Q: The target is the UPF0231 protein OA57_07770 from Pasteurellaceae, with this sequence: MDFQFRYDHLGRTVAACSMEHEAIANWINSEIYADQQKLAEVFMLVDAVKRSANPQQEQRLIGHEFSLSLNAEEVMVQANSLAFDSNDELEDGFSYYDQESLAFCGLEDFERFIAQYRTFIQGD

The starting design is a 69-residue minibinder: SETARQIDYVEYLIRSGRGDLDDHRSRAYDLFRYIFENLGAGPEARAMVRRLTELLQMVWELKLARAAQ

Folding the sequences together gives this model.
Amino acid sequence: MDFQFRYDHLGRTVAACSMEHEAIANWINSEIYADQQKLAEVFMLVDAVKRSANPQQEQRLIGHEFSLSLNAEEVMVQANSLAFDSNDELEDGFSYYDQESLAFCGLEDFERFIAQYRTFIQGD
Amino acid sequence: SETARQIDYVEYLIRSGRGDLDDHRSRAYDLFRYIFENLGAGPEARAMVRRLTELLQMVWELKLARAAQ
């Protein structure tokens, strides 16, 4: 999993990921956006799935635009507009965020991502 | 392309119920890494990434269904 963090011209944090993980970057930029309390809740969910007796035990964090789902093995980020399976016929002009709307990564990769994001938003 | 043929084979295994779902997931992640490192971000590479993402969604749904039984 490849990612970078930067500040934009307004001083706002921006995460960027390679094309297979664009939805994960979109999720953290819109749902967390440098909020330390929201990020701490994500770390708590990661800890919960790691401690679960059932490695398939799912935790979810439903945001305004994106939802996070995780278990002990992997993480899925999905745009809330794509959470309904009945709308695979998005028009060509309305499907411009297909790769930005769904992504998967391993839990270990996700942990590294959010840990480095936490370090970045703390400013060193 | 050889990468596209490998994606076709992983899809075949998933849809036919052959092999281990964890192995298929690991193979899809390996193909993501290969595409990122070797094939750039052009239209063909993006299409392959979309196919792999759809396969990972199928694996996720199959594992979720198995856990709910």

Where do the two meet?

A: The binder's second and third helices lie against target strands carrying Glu74, Met76 and Phe104, and against nearby loop residues including Asp2, Ser18, Met19 and Glu20. None of these binders has been made or tested, so all structures and binding effects are predictions.

Q: Does the binder bind the target better with R46L?

A: No, it is predicted to bind far worse. Arg46, on the binder's third helix, forms a salt bridge with target Glu22, hydrogen-bonds to Gln99 and rests against Met19. Leucine has neither the charge nor the polar tip, which probably explains why the mutant has no reliable bound arrangement.

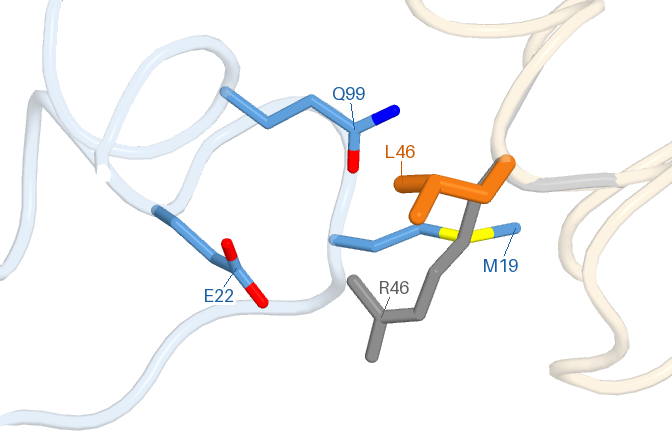
R46L laid onto the earlier design's pose near target Met19, Glu22 and Gln99, with the old side chain gray, the new one orange and target residues blue. Throughout, dashed lines are the polar contacts of just the one model drawn; the description keeps to bonds found in a majority of the models.

Q: Does Y29N reduce binding to the target?

A: Yes, predicted binding falls sharply. Tyr29, on the binder's second helix, lies against target Phe104 and Cys105 and hydrogen-bonds to Glu74 and the Cys105 backbone. The mutant cannot be placed with confidence. Asparagine can form hydrogen bonds, but it is likely too short to stand in for the ring.

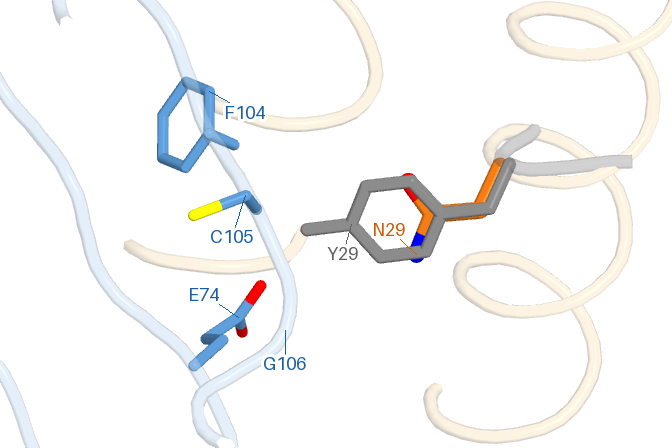
Y29N overlaid on the earlier design's pose, with target Glu74, Phe104, Cys105 and Gly106.

Q: Compared with the best design so far, has the F36R version improved binding?

A: Yes, predicted binding has improved greatly. Phe36, on the binder's second helix, sits against target Asp2 and Ser18. Arginine keeps the Ser18 contact and forms salt bridges with Asp2 and Glu20, so a positive charge seems to suit this acidic patch better than an aromatic ring. F36R is carried forward.

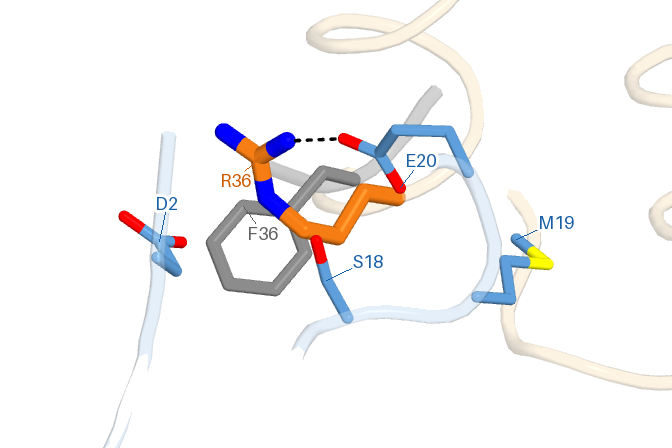
F36R beside target Asp2, Ser18, Met19 and Glu20.

Q: Tell me whether the L56Y mutant gains or loses affinity for the target.

A: It loses a great deal of predicted affinity. Leu56, on the binder's third helix, makes a hydrophobic contact with target Phe104. Tyrosine is bulkier and more polar and may not fit there, though no dependable model of the complex is available to show it.

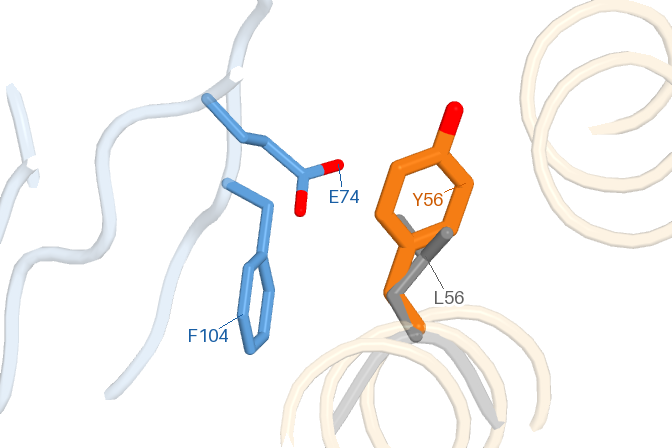
L56Y superimposed on the earlier design's pose, near target Glu74 and Phe104.

Q: Say R46L goes into the binder that now carries Arg36. Gain, loss, or no real change in binding?

A: A large predicted loss, again without a trustworthy placement. The replacement removes the side chain that engages target Met19, Glu22 and Gln99, and the new salt bridges from binder Arg36 apparently cannot compensate.

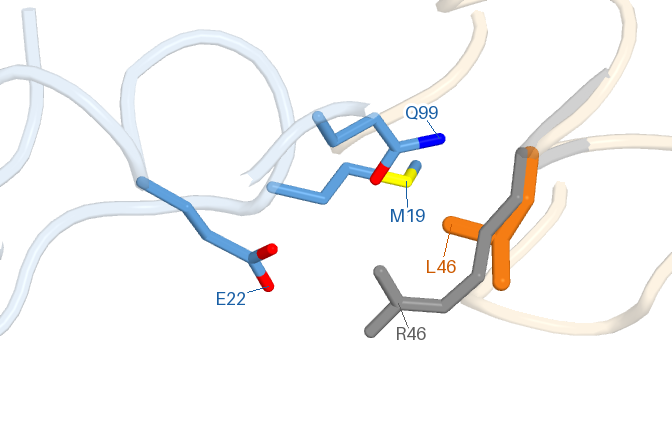
R46L laid onto the pose of the F36R design, with target Met19, Glu22 and Gln99.

Q: Does the binder bind better with I35L?

A: No, the prediction is far worse, and how the mutant docks is uncertain. Ile35, on the binder's second helix, only grazes target Met19, so its contacts do not explain the result. Moving the side chain's branch point might disturb the binder's own packing.

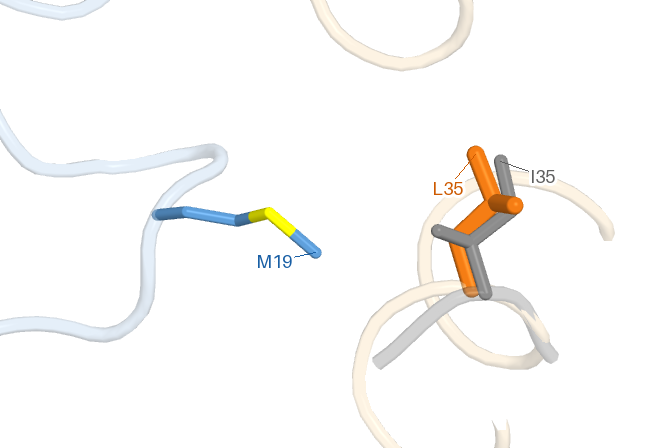
I35L overlaid on the earlier design's pose, next to target Met19.

Q: Does L64K reduce binding to the target?

A: No, it increases predicted binding. Leu64, on the binder's third helix, hardly reaches target Gln56, whereas lysine forms a salt bridge with Glu58. Binder Trp60 also picks up a contact with target Asn71. The added charge pair is the likely benefit, and L64K joins F36R in the best design so far.

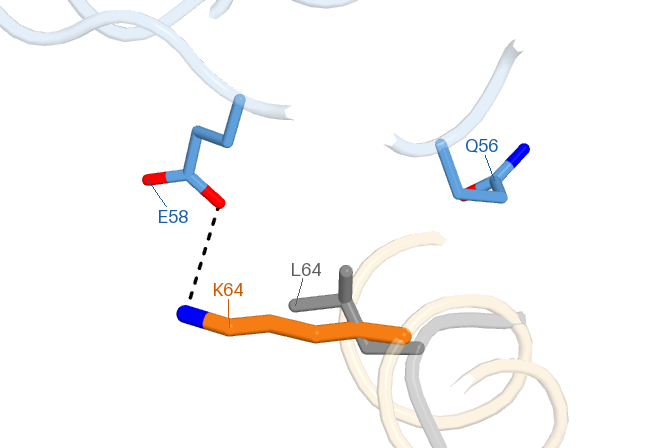
L64K with target Gln56 and Glu58.

Q: Against that design, has the L56W version improved binding?

A: No, computed binding has declined steeply. Tryptophan keeps leucine's contact with target Phe104 and adds packing and a hydrogen bond with Glu74. Elsewhere, binder Tyr29 gains a hydrogen bond to the backbone of target Met1 but loses its packing against Cys105, and binder Trp60 loses target Asn71. The large ring may unsettle its neighbours at a cost that outweighs its own new contacts.

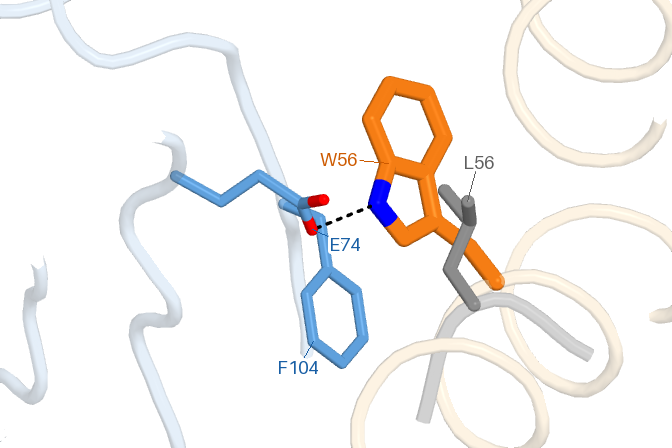
L56W beside target Glu74 and Phe104.

Q: Does the L56F mutant gain or lose affinity?

A: It is expected to lose affinity heavily, and no convincing complex emerges. Phenylalanine is hydrophobic, like the leucine that meets target Phe104, so polarity alone cannot account for the losses here. All three aromatic replacements fare badly, suggesting a space too tight for a ring.

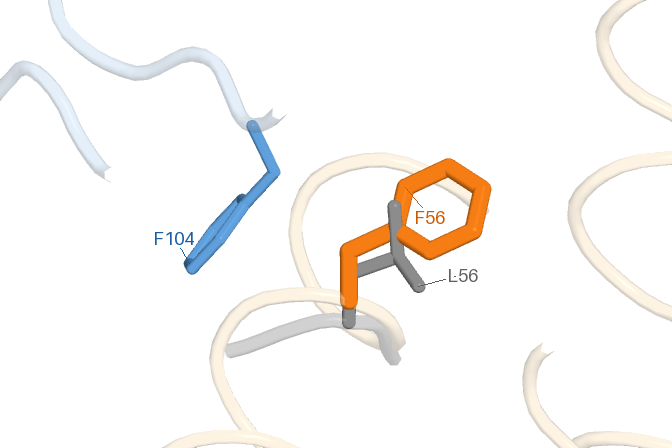
L56F superimposed on the earlier design's pose, with target Phe104.

Q: Say A41S goes into the binder. Gain, loss, or no real change?

A: No real change is predicted. Ala41 sits in a binder loop and only brushes target Met19, as does serine. The added hydroxyl seems to find no partner on the target, and alanine stays.

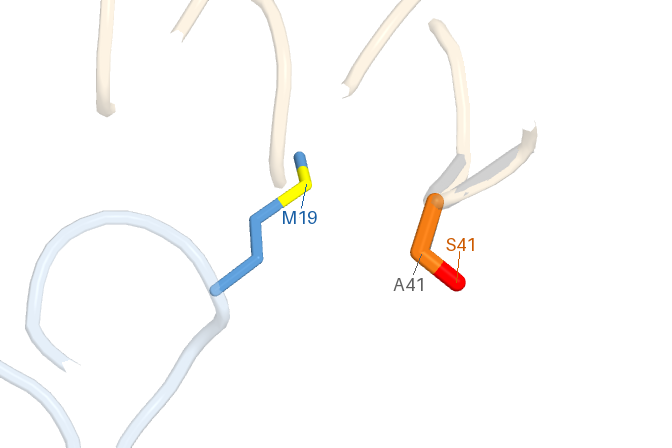
A41S near target Met19.

Q: Does the binder bind the target better with Y29V?

A: No, modelled binding is far worse, with no secure placement. In the best design so far, binder Tyr29 rests against target Cys105. Nonpolar valine falls short just as polar asparagine does, which suggests that this position needs the reach or flat surface of the ring.

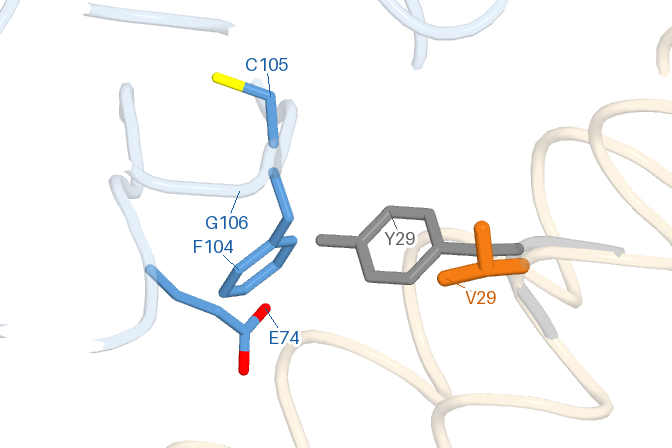
Y29V laid onto the earlier design's pose, with target Glu74, Phe104, Cys105 and Gly106.

Q: Does Q57L reduce binding?

A: Yes, it greatly reduces predicted binding and leaves the binder's position in doubt. Gln57, on the binder's third helix, lies against target Phe104. Leucine would seem a reasonable partner for an aromatic ring, so that contact does not explain the loss.

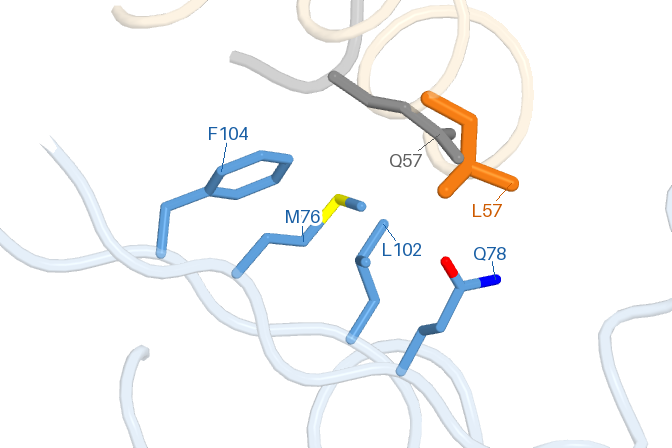
Q57L overlaid on the earlier design's pose, among target Met76, Gln78, Leu102 and Phe104.

Q: Compared with the best design so far, has the F32Q version improved binding?

A: Yes, predicted binding has improved. On the binder's second helix, both Phe32 and its replacement lie against target Glu20. One turn along, binder Arg36 gains a hydrogen bond to target Ser18 and packing against Ser18 and Glu20. A polar amide is plausibly a better neighbour for glutamate and may let the arginine settle in. F32Q is kept along with F36R and L64K.

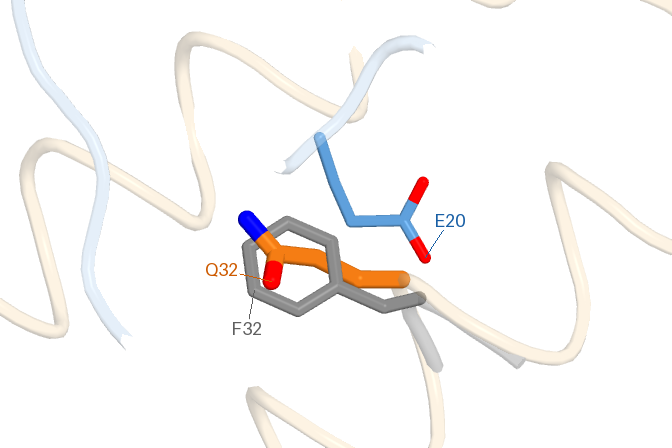
F32Q next to target Glu20.

Q: Tell me whether the W60Q mutant gains or loses affinity.

A: It loses much of its computed affinity. Trp60, on the binder's third helix, spreads across target Glu58, Ser69, Leu70, Asn71, Glu74, Met76 and Phe104. Glutamine probably cannot cover so broad a surface, and the mutant's binding mode is unresolved.

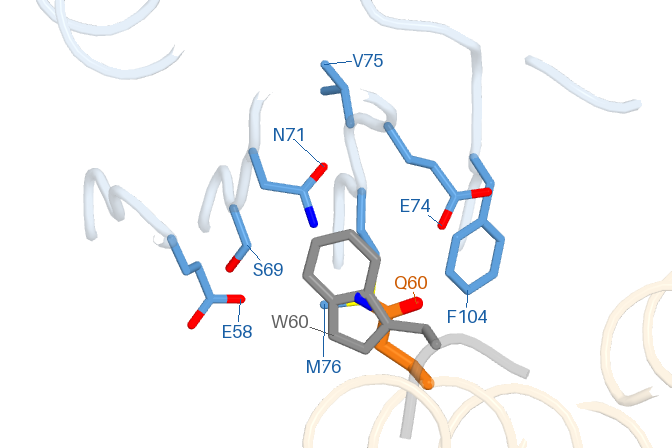
W60Q superimposed on the earlier design's pose, with target residues including Ser69, Glu74, Met76 and Phe104.

Q: Suppose the binder takes R36L. Gain, loss, or no real change?

A: A predicted loss. Leucine still touches target Ser18 but gives up arginine's hydrogen bond to it and the salt bridges with Asp2 and Glu20. A new contact between binder Glu54 and target Tyr97 does not make up the difference. Both leucine and phenylalanine trail arginine, which points to the value of charge here, and Arg36 stays.

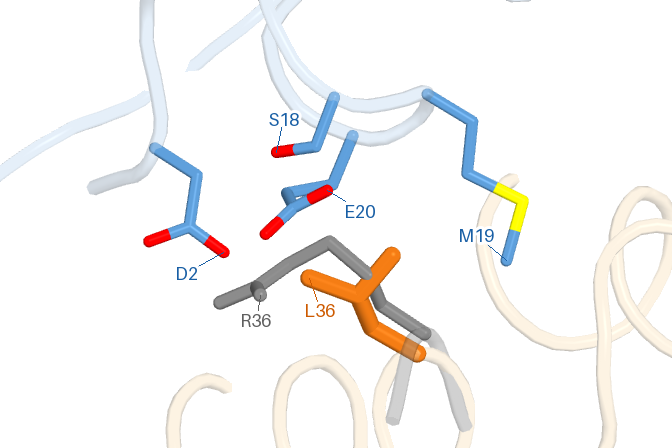
R36L beside target Asp2, Ser18, Met19 and Glu20.

Q: Does the binder bind better with Q32R?

A: No, it is predicted to bind about the same. Arginine keeps glutamine's contact with target Glu20, adds packing and a hydrogen bond with His21, and hydrogen-bonds to the Phe104 backbone. The cost of ordering a long, flexible side chain may cancel those gains. Gln32 is retained.

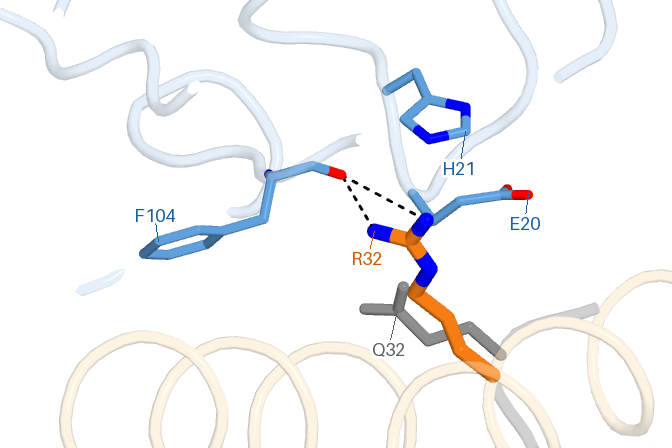
Q32R with target Glu20, His21 and Phe104.

Q: Which design comes out best overall?

A: F32Q/F36R/L64K, which has a confidently modelled interface and is predicted to bind far better than the start. Its sequence is: SETARQIDYVEYLIRSGRGDLDDHRSRAYDLQRYIRENLGAGPEARAMVRRLTELLQMVWELKKARAAQ

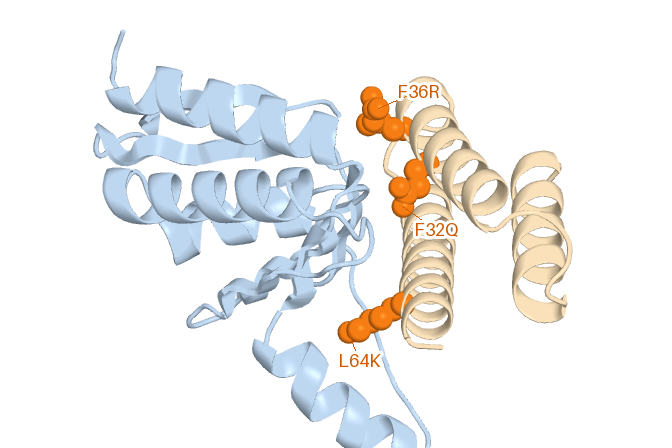
The whole final complex, with the target pale blue, the binder pale orange and the F32Q/F36R/L64K side chains as orange spheres.

Q: So what does this target want from a binder?

A: The predictions favor a close fit around target Phe104, with positive charges meeting the acidic residues around it. For that fit, they favor the binder's broad Trp60 across the strands, the Tyr29 ring reaching target Glu74 and Cys105, and Leu56 and Gln57 against target Phe104.

For the charges, they favor binder Arg46 at target Glu22, binder Arg36 at target Asp2 and Glu20, and binder Lys64 at target Glu58. Binder Arg25 and Lys63 also pair with target Glu73, though no mutant probes them. At binder position 32, polar glutamine does better than phenylalanine, and arginine does about as well as glutamine.

On the binder, the predictions argue against hydrophobic replacements for Arg36 or Arg46, smaller side chains at Tyr29 or Trp60, and aromatic rings at Leu56. They also disfavor leucine in place of Ile35 or Gln57, for reasons the contacts leave unclear.